# Tuning an antibody against SdhE

Our target is SdhE, a small bacterial FAD assembly factor. The site we are looking at is mostly helical, with a loop near the end of the chain, and it mixes charged side chains with hydrophobic ones.

The target sequence: MQVRLADYPQLRKICWNRRADALLDGAEALALYERNWRHVEPEALDGAERRLIQQLADLYGGGVLNV

The starting antibody Fv: VH: QVELVQSGAEVKKPGESLKISCKGSGYEFGSYSFGWVRQAPGKGLEWMGEINLLLGLTEYSPSFQGQVTISADKSISTAYLQWSSLKASDTAMYYCARLMNSPFVLEYWGQGTLVTVSS VL: DIALTQPASVSGSPGQSITISCTGTSSDVGRYDSVSWYQQHPGKAPKLMIYEVSNRSSGVSNRFSGSKSGNTASLTISGLQAEDEADYYCSSRDDKTFKLVFGGGTKLTVL

Structure prediction before any mutation:
Amino acid sequence: MQVRLADYPQLRKICWNRRADALLDGAEALALYERNWRHVEPEALDGAERRLIQQLADLYGGGVLNV
Amino acid sequence: QVELVQSGAEVKKPGESLKISCKGSGYEFGSYSFGWVRQAPGKGLEWMGEINLLLGLTEYSPSFQGQVTISADKSISTAYLQWSSLKASDTAMYYCARLMNSPFVLEYWGQGTLVTVSS
Amino acid sequence: DIALTQPASVSGSPGQSITISCTGTSSDVGRYDSVSWYQQHPGKAPKLMIYEVSNRSSGVSNRFSGSKSGNTASLTISGLQAEDEADYYCSSRDDKTFKLVFGGGTKLTVL
């Protein structure tokens, strides 16, 4: 799947050096969340980003998030 | 098939502690959120809060913040609701529910645990 | 501050259609498609009927439908049957703050 950075504030924050309109592959997006989870504020995740992370974990992480 | 089995009814006195449980089966426990809902006798449903096991996130309704503890033990597929000091006003039916992952709504429900707090 | 207002009770005769309303604000029900509906028979756990305003949960009869107009969501039950007599709760989640609330509930009586 494709992930648009502009739609996901925490992902955009951890990808500060990329264009806001950049598209990521879903597996790459999951890896970025997992590698940078210490910079994510889970309580500040909006509903859309929570749903994205659940979907990425289901599709690419076997239903888990390695953080 | 998804199943949520809650611990049995409790009769307690004010000031006592209590921990009730909700055991999930038939799915990957650590991949979902669980919520707790209170229903006082003859009253409506009240949202208490939830734990998202994937995200490592526990959130409480403002009315219940600091009043209860929501937790889970992934190794035994069990979610918990806990009071350090019960009040008579805690007398209610308590339901656990497993949330759908998109949207986050209460898809599967446990059978309920009746908690009675009286002197 | 978020509150969902439901009528305390509604009634209908077998075969009729009835509607249960759930009114919030332009900041919640009017902004998001996050309303869900739960049915609860006496002494039983609630059951998810409708989510995201209009999606029926698995195994729910097509006699149950949901809609929204402005700040009010509606649950419509057509071909009313005796077993539809129950309490019905709407619920909404703020997609930005993630907070969830239930409406006060509506007792449906089938006469």

Nothing here has been measured: every structure and every effect on binding is a model's prediction. Numbering runs sequentially along each chain. Antibody residues carry the label VH or VL, and unlabelled residues belong to the target. We compare each mutant with the baseline, meaning the best design so far.

## VH E59Y and VL F98D

We begin around the target's R50. VH E59, in CDR-H2, forms a salt bridge with it and becomes tyrosine. VL F98, in CDR-L3, rests against G47 and R50 and becomes aspartate.

The mutant ranks far worse, and the model cannot place it reliably. Losing the charge pair, the aromatic packing or both could be responsible.

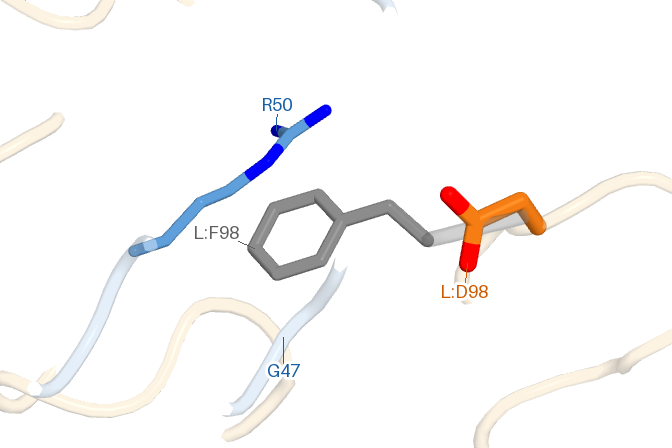
VL F98D near G47 and R50, overlaid on the baseline pose, with the old side chain gray, the new one orange and target residues blue. These views use one predicted model apiece and draw its polar contacts as dashes; some don't hold up in repeat predictions, and the text doesn't count them.

## VH L57N

VH L57, in CDR-H2, lies against P42 and E43. Asparagine is similar in size but polar. With it, the design ranks far worse and has no dependable pose, which suggests that this spot needs nonpolar surface.

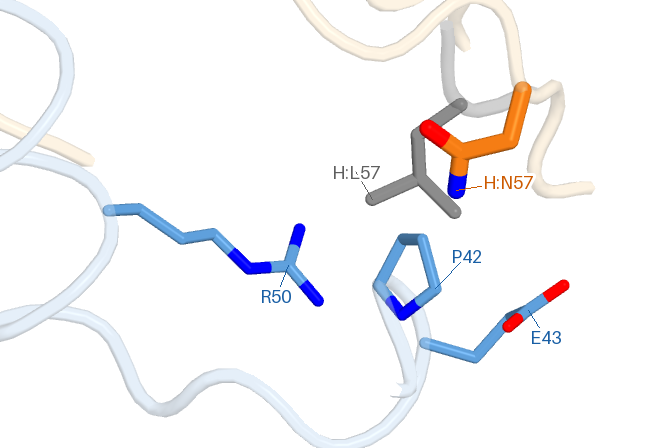
VH L57N overlaid on the baseline pose, beside P42, E43 and R50.

## VH L57Y

Now the same leucine, touching P42 and E43, becomes tyrosine. This mutant ranks better and becomes the baseline.

The tyrosine keeps both neighbours and also reaches R50, although VH L55 loses contact with L45, and VL D95 its packing against G47. A flat ring probably offers more surface to the proline and the long arginine side chain.

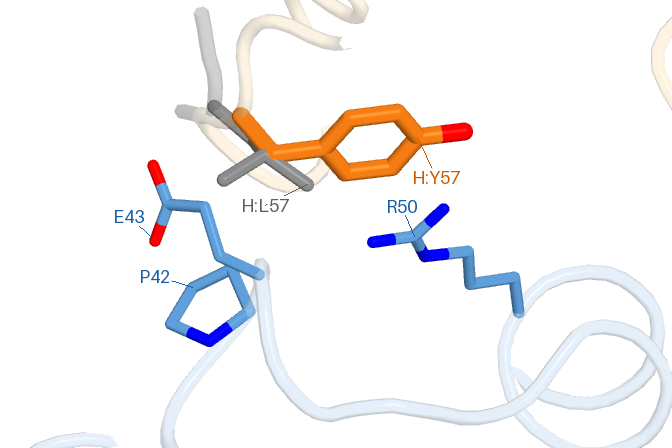
VH L57Y with P42, E43 and R50.

## VH S31R and VH L54V

Over at the target's loop, VH S31 in CDR-H1 hydrogen-bonds to the G63 backbone, while VH L54 in CDR-H2 touches Q54, V64 and L65. They become arginine and valine, respectively.

Together they rank far worse, leaving the pose uncertain. Arginine may crowd the loop, or valine may fall short of it; we cannot separate the two.

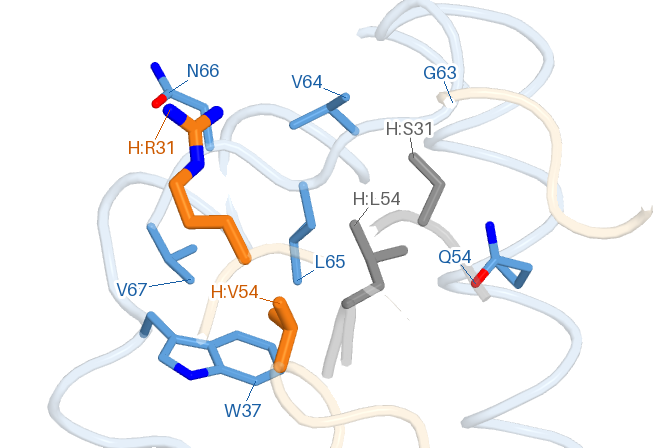
VH S31R and VH L54V, with target residues including Q54, G63, V64 and L65.

## VH Y57R

What about arginine in place of the tyrosine that covers P42, E43 and R50? It ranks far worse, with no reliable complex. Although arginine could in principle pair with E43, it removes the ring and brings positive charge near R50, and either may hurt.

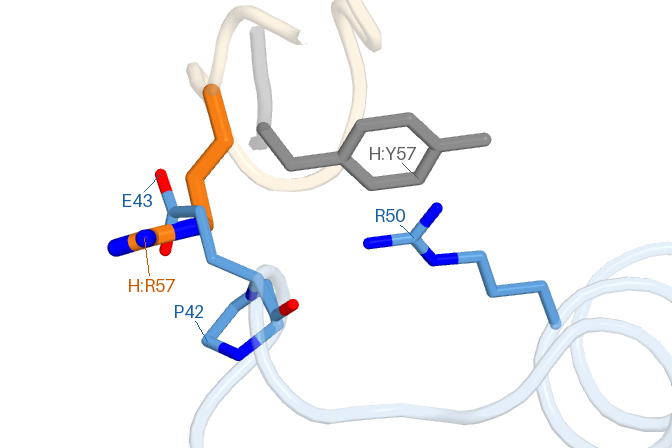
VH Y57R laid onto the baseline pose, with P42, E43 and R50.

## VH N52Q and VH Y57D

Here VH N52, a CDR-H2 residue that hydrogen-bonds to Q54, lengthens to glutamine. VH Y57, against P42, E43 and R50, becomes aspartate.

The pair ranks far worse and cannot be placed with confidence. An acid beside E43 is a plausible cause, but the longer amide may also be a poor fit.

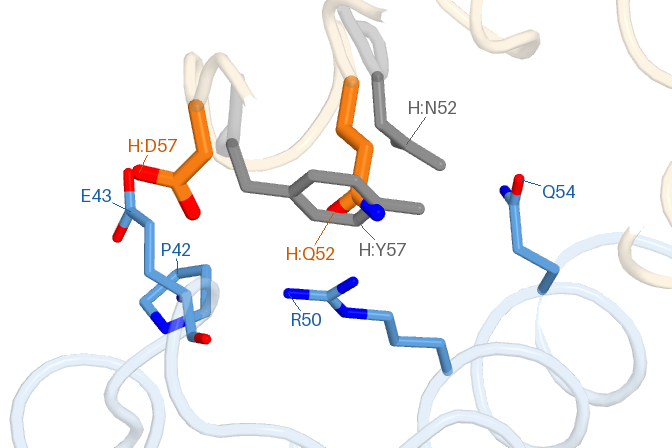
VH N52Q and VH Y57D laid onto the baseline pose, with P42, E43, R50 and Q54.

## VL D95R and VL F98L

In CDR-L3, VL D95 makes a salt bridge with R51 and becomes arginine. VL F98, lying against G47 and R50, becomes leucine.

This combination ranks far worse, and its position on the target is unclear. The charge reversal would be expected to repel R51, though losing the aromatic ring may matter too.

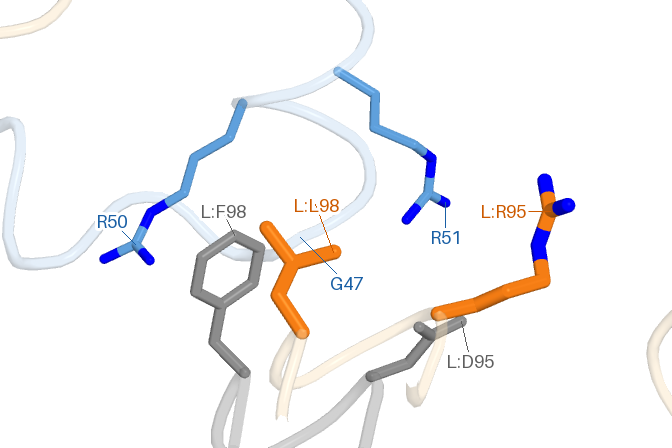
VL D95R and VL F98L with G47, R50 and R51.

## VH F34Y and VH N101S

VH F34, in CDR-H1, has no lasting contact with the target and gains a hydroxyl. VH N101, in CDR-H3, touches Q54 and hydrogen-bonds to D58, and it shrinks to serine.

The result ranks better, so we carry both mutations forward. Serine makes the same contacts as asparagine, and the tyrosine still makes no lasting ones. The contacts therefore don't explain the gain, and neither mutation can take sole credit.

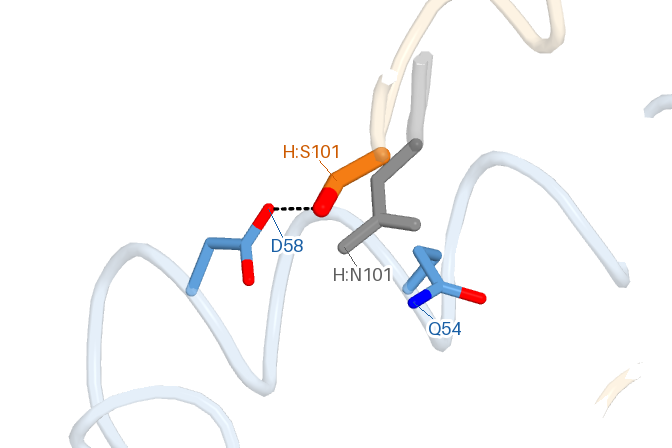
VH N101S with Q54 and D58.

## VH L55H

Back in CDR-H2, VH L55 nestles among W37, R50 and I53, and we swap it for histidine. The design ranks far worse, without a trustworthy pose. Tryptophan and isoleucine make a greasy patch, which probably offers little in return for burying a polar ring.

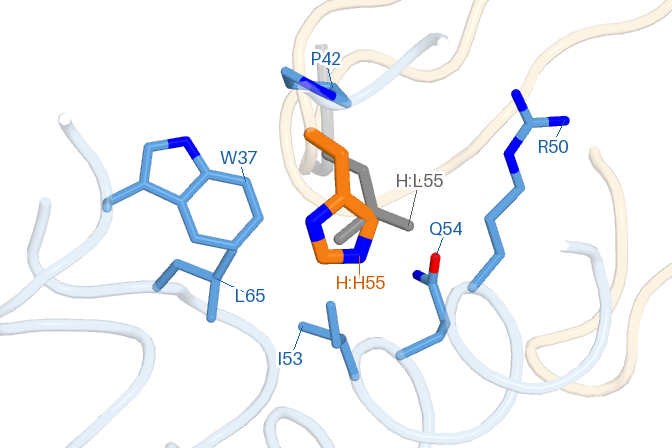
VH L55H overlaid on the baseline pose, with target residues including W37, R50 and I53.

## VH L55D and VH P103W

That leucine, against W37, R50 and I53, now becomes aspartate. Alongside it, VH P103 in CDR-H3, which only grazes R51, becomes tryptophan.

The mutant ranks far worse, and the model settles on no clear complex. Burying a charge in the hydrophobic patch is likely to be costly, but the bulky tryptophan could share the blame.

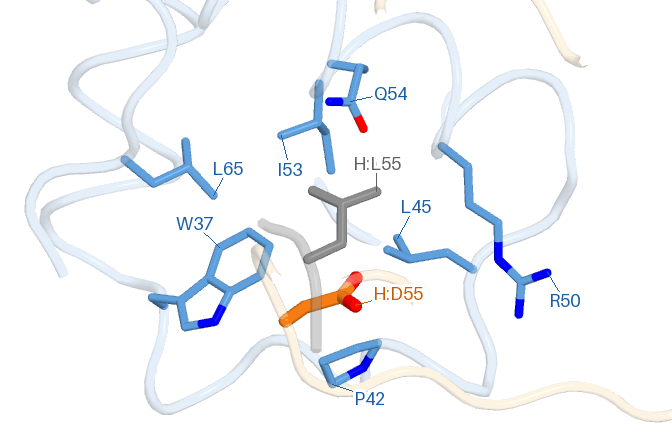
VH L55D overlaid on the baseline pose, with target residues including W37, L45, R50 and I53.

## VH P103L

Next, the proline that brushes R51 changes alone, to leucine. It ranks better and gives us a new baseline.

The backbone at VH L103 now hydrogen-bonds to R51. Next door, VH S102 comes to rest on Q54 and Q55, while VH S101 lets go of Q54. Removing proline's ring probably frees the loop to settle against the helix, so the benefit may owe more to the backbone than to leucine's side chain.

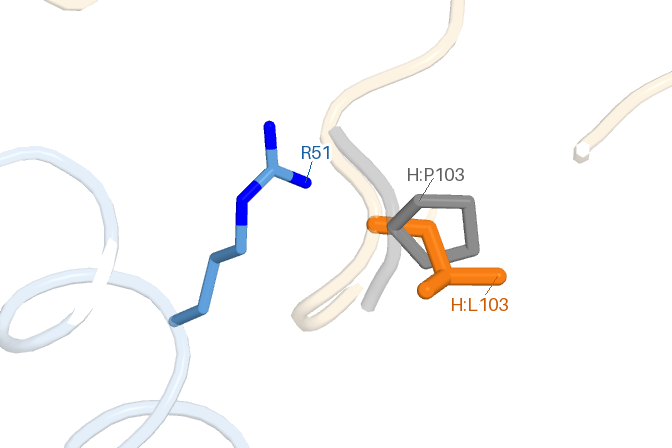
VH P103L beside R51.

## VH L106P

Further along CDR-H3, VH L106 makes no persistent contact with the target and becomes proline. This ranks better, and we keep it.

The proline stays off the target as well. The only new contact is elsewhere, where VH E59 now packs against R50. Proline may steady a useful loop shape, but the contacts give no direct explanation.

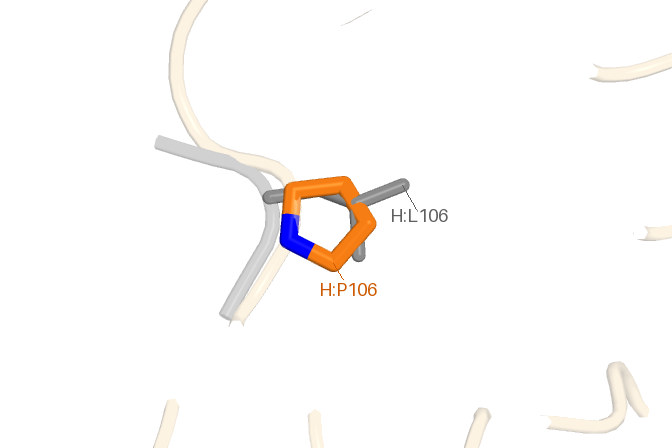
VH L106P, with no target residue close enough to draw.

## VH S102W and VH F104Y

Staying in CDR-H3, VH S102 touches Q54 and Q55 and grows to tryptophan. VH F104 lies across R50, R51 and Q54 and becomes tyrosine.

The pair ranks far worse. Yet the tryptophan keeps serine's contacts and adds packing and a backbone hydrogen bond with R51. The tyrosine keeps its neighbours and hydrogen-bonds to Q54 and the R50 backbone, and VH Y57 also bonds to R50. Against that, VH N52 loses its bond to Q54, and VH E59 its packing on R50. Crowding or the cost of burying a hydroxyl might outweigh the additions. More contacts need not mean a better design.

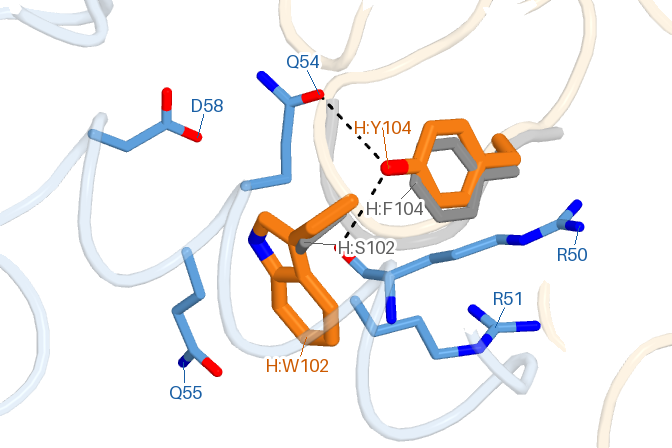
VH S102W and VH F104Y with R50, R51, Q54, Q55 and D58.

## VH Y57L

What happens when the tyrosine over P42, E43 and R50 returns to leucine in this newer background? The design ranks worse.

Leucine holds P42 and E43 but no longer reaches R50. The VH N52 bond to Q54 and the VH E59 packing on R50 also go, although VH S31 gains packing on G63, and VH L55 on L45. This agrees with our earlier comparison, and the ring's reach to R50 remains the likely advantage.

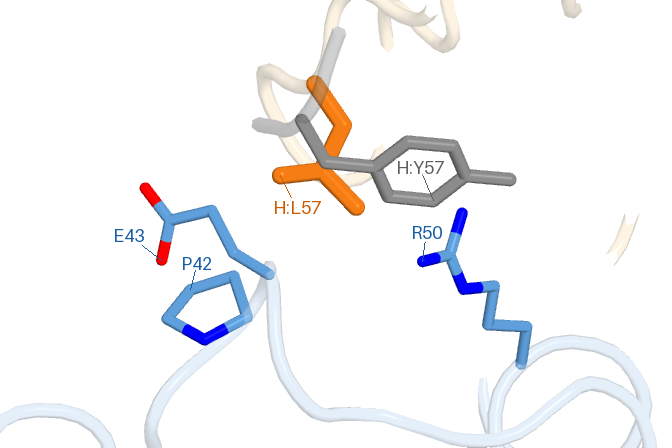
VH Y57L with P42, E43 and R50.

## VH S31D

VH S31 hydrogen-bonds to the G63 backbone and, through its own backbone, to Q54. With aspartate here, the mutant ranks far worse.

The Q54 bond survives, but the G63 bond disappears. Serine's hydroxyl can donate a hydrogen to a backbone carbonyl and a carboxylate cannot, which plausibly accounts for the drop.

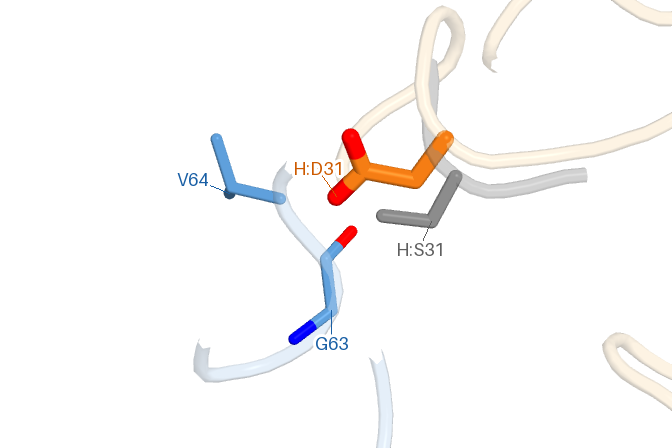
VH S31D beside G63 and V64.

## VH S101G and VH F104T

VH S101, the hydrogen-bond partner of D58, becomes glycine. VH F104, spanning R50, R51 and Q54, becomes threonine. Together they rank far worse.

Glycine trades the D58 bond for a backbone bond to Q54, and threonine merely brushes Q54. Nearby, the VH S102 backbone picks up D58 and VL F98 reaches R51, but VH S31 loses its Q54 bond and VH E59 its packing on R50. The missing ring is a likely cause, and glycine may loosen the loop as well.

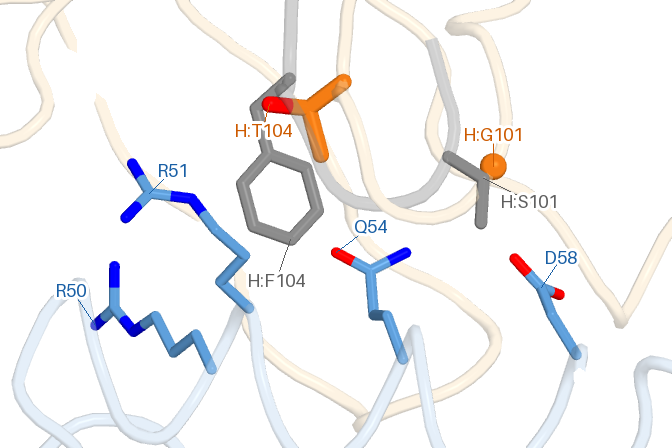
VH S101G and VH F104T with R50, R51, Q54 and D58.

## VH S31Y and VL D95H

Now VH S31, bonded to Q54 and G63, becomes tyrosine, and VL D95, paired with R51, becomes histidine. This mutant ranks worse.

The tyrosine lies against A57, G63 and V64, hydrogen-bonding to the A57 and D58 backbones and to the D58 side chain. Histidine, however, hardly reaches R51. VH N52 and VH L54 both lose Q54, and VH E59 ends up near the like-charged E43. The lost salt bridge may explain the result, though the tyrosine could also be displacing its neighbours.

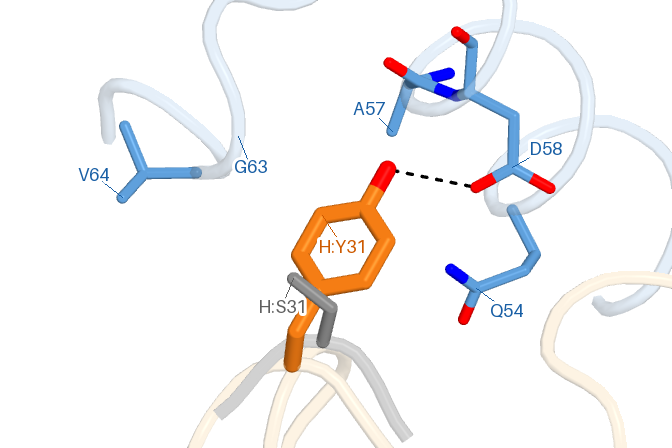
VH S31Y with Q54, A57, D58, G63 and V64.

## VH F104L

The phenylalanine across R50, R51 and Q54 changes on its own to leucine, another hydrophobic residue. It ranks far worse.

Leucine makes only glancing contact with Q54. VL F98 gains R51, but the VH S31 bond to Q54 and the VH E59 packing on R50 are lost. Hydrophobicity alone seems insufficient; this stretch of helix probably needs the breadth of a phenyl ring.

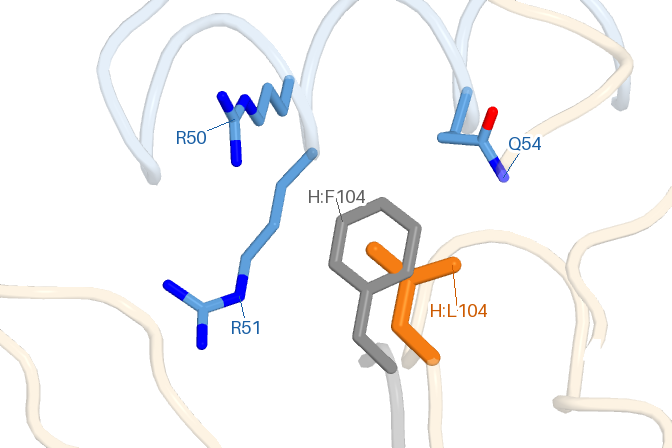
VH F104L with R50, R51 and Q54.

## The resulting design and what SdhE asks of a binder

The best design carries VH F34Y, L57Y, N101S, P103L and L106P, with VL unchanged. It ranks far better than the start, and its interface is predicted with confidence.

Its sequence: VH: QVELVQSGAEVKKPGESLKISCKGSGYEFGSYSYGWVRQAPGKGLEWMGEINLLLGYTEYSPSFQGQVTISADKSISTAYLQWSSLKASDTAMYYCARLMSSLFVPEYWGQGTLVTVSS VL: DIALTQPASVSGSPGQSITISCTGTSSDVGRYDSVSWYQQHPGKAPKLMIYEVSNRSSGVSNRFSGSKSGNTASLTISGLQAEDEADYYCSSRDDKTFKLVFGGGTKLTVL

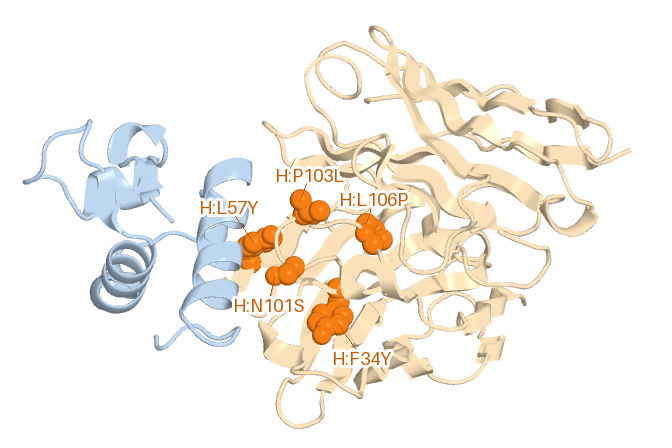
The whole final complex, with the target pale blue, the antibody pale orange and side chains that differ from the start as orange spheres.

The predictions favor a binder that surrounds R50, R51 and Q54. They prefer tyrosine at VH 57, reaching from P42 and E43 to R50, and phenylalanine at VH 104, lying across the helix. Leucine at VH 55 suits the patch at W37 and I53, and serine at VH 31 suits the G63 backbone.

The best design also keeps the acids VH E59 and VL D95 opposite R50 and R51, VL F98 against G47 and R50, VH L54 against the target's loop, and the small polar VH N52 and VH S101 bonded to Q54 and D58. These positions change only in pairs of mutations, so their individual weight is less certain. CDR-H3 shape appears to matter too, with leucine preferred over proline at VH 103 and the reverse at VH 106.

What the predictions disfavor is a charge or a small amide at VH 57, polar residues at VH 55, an acid at VH 31 and a smaller side chain at VH 104. They also caution against giving up either salt bridge, or adding bulk to CDR-H3 simply because it makes more contacts.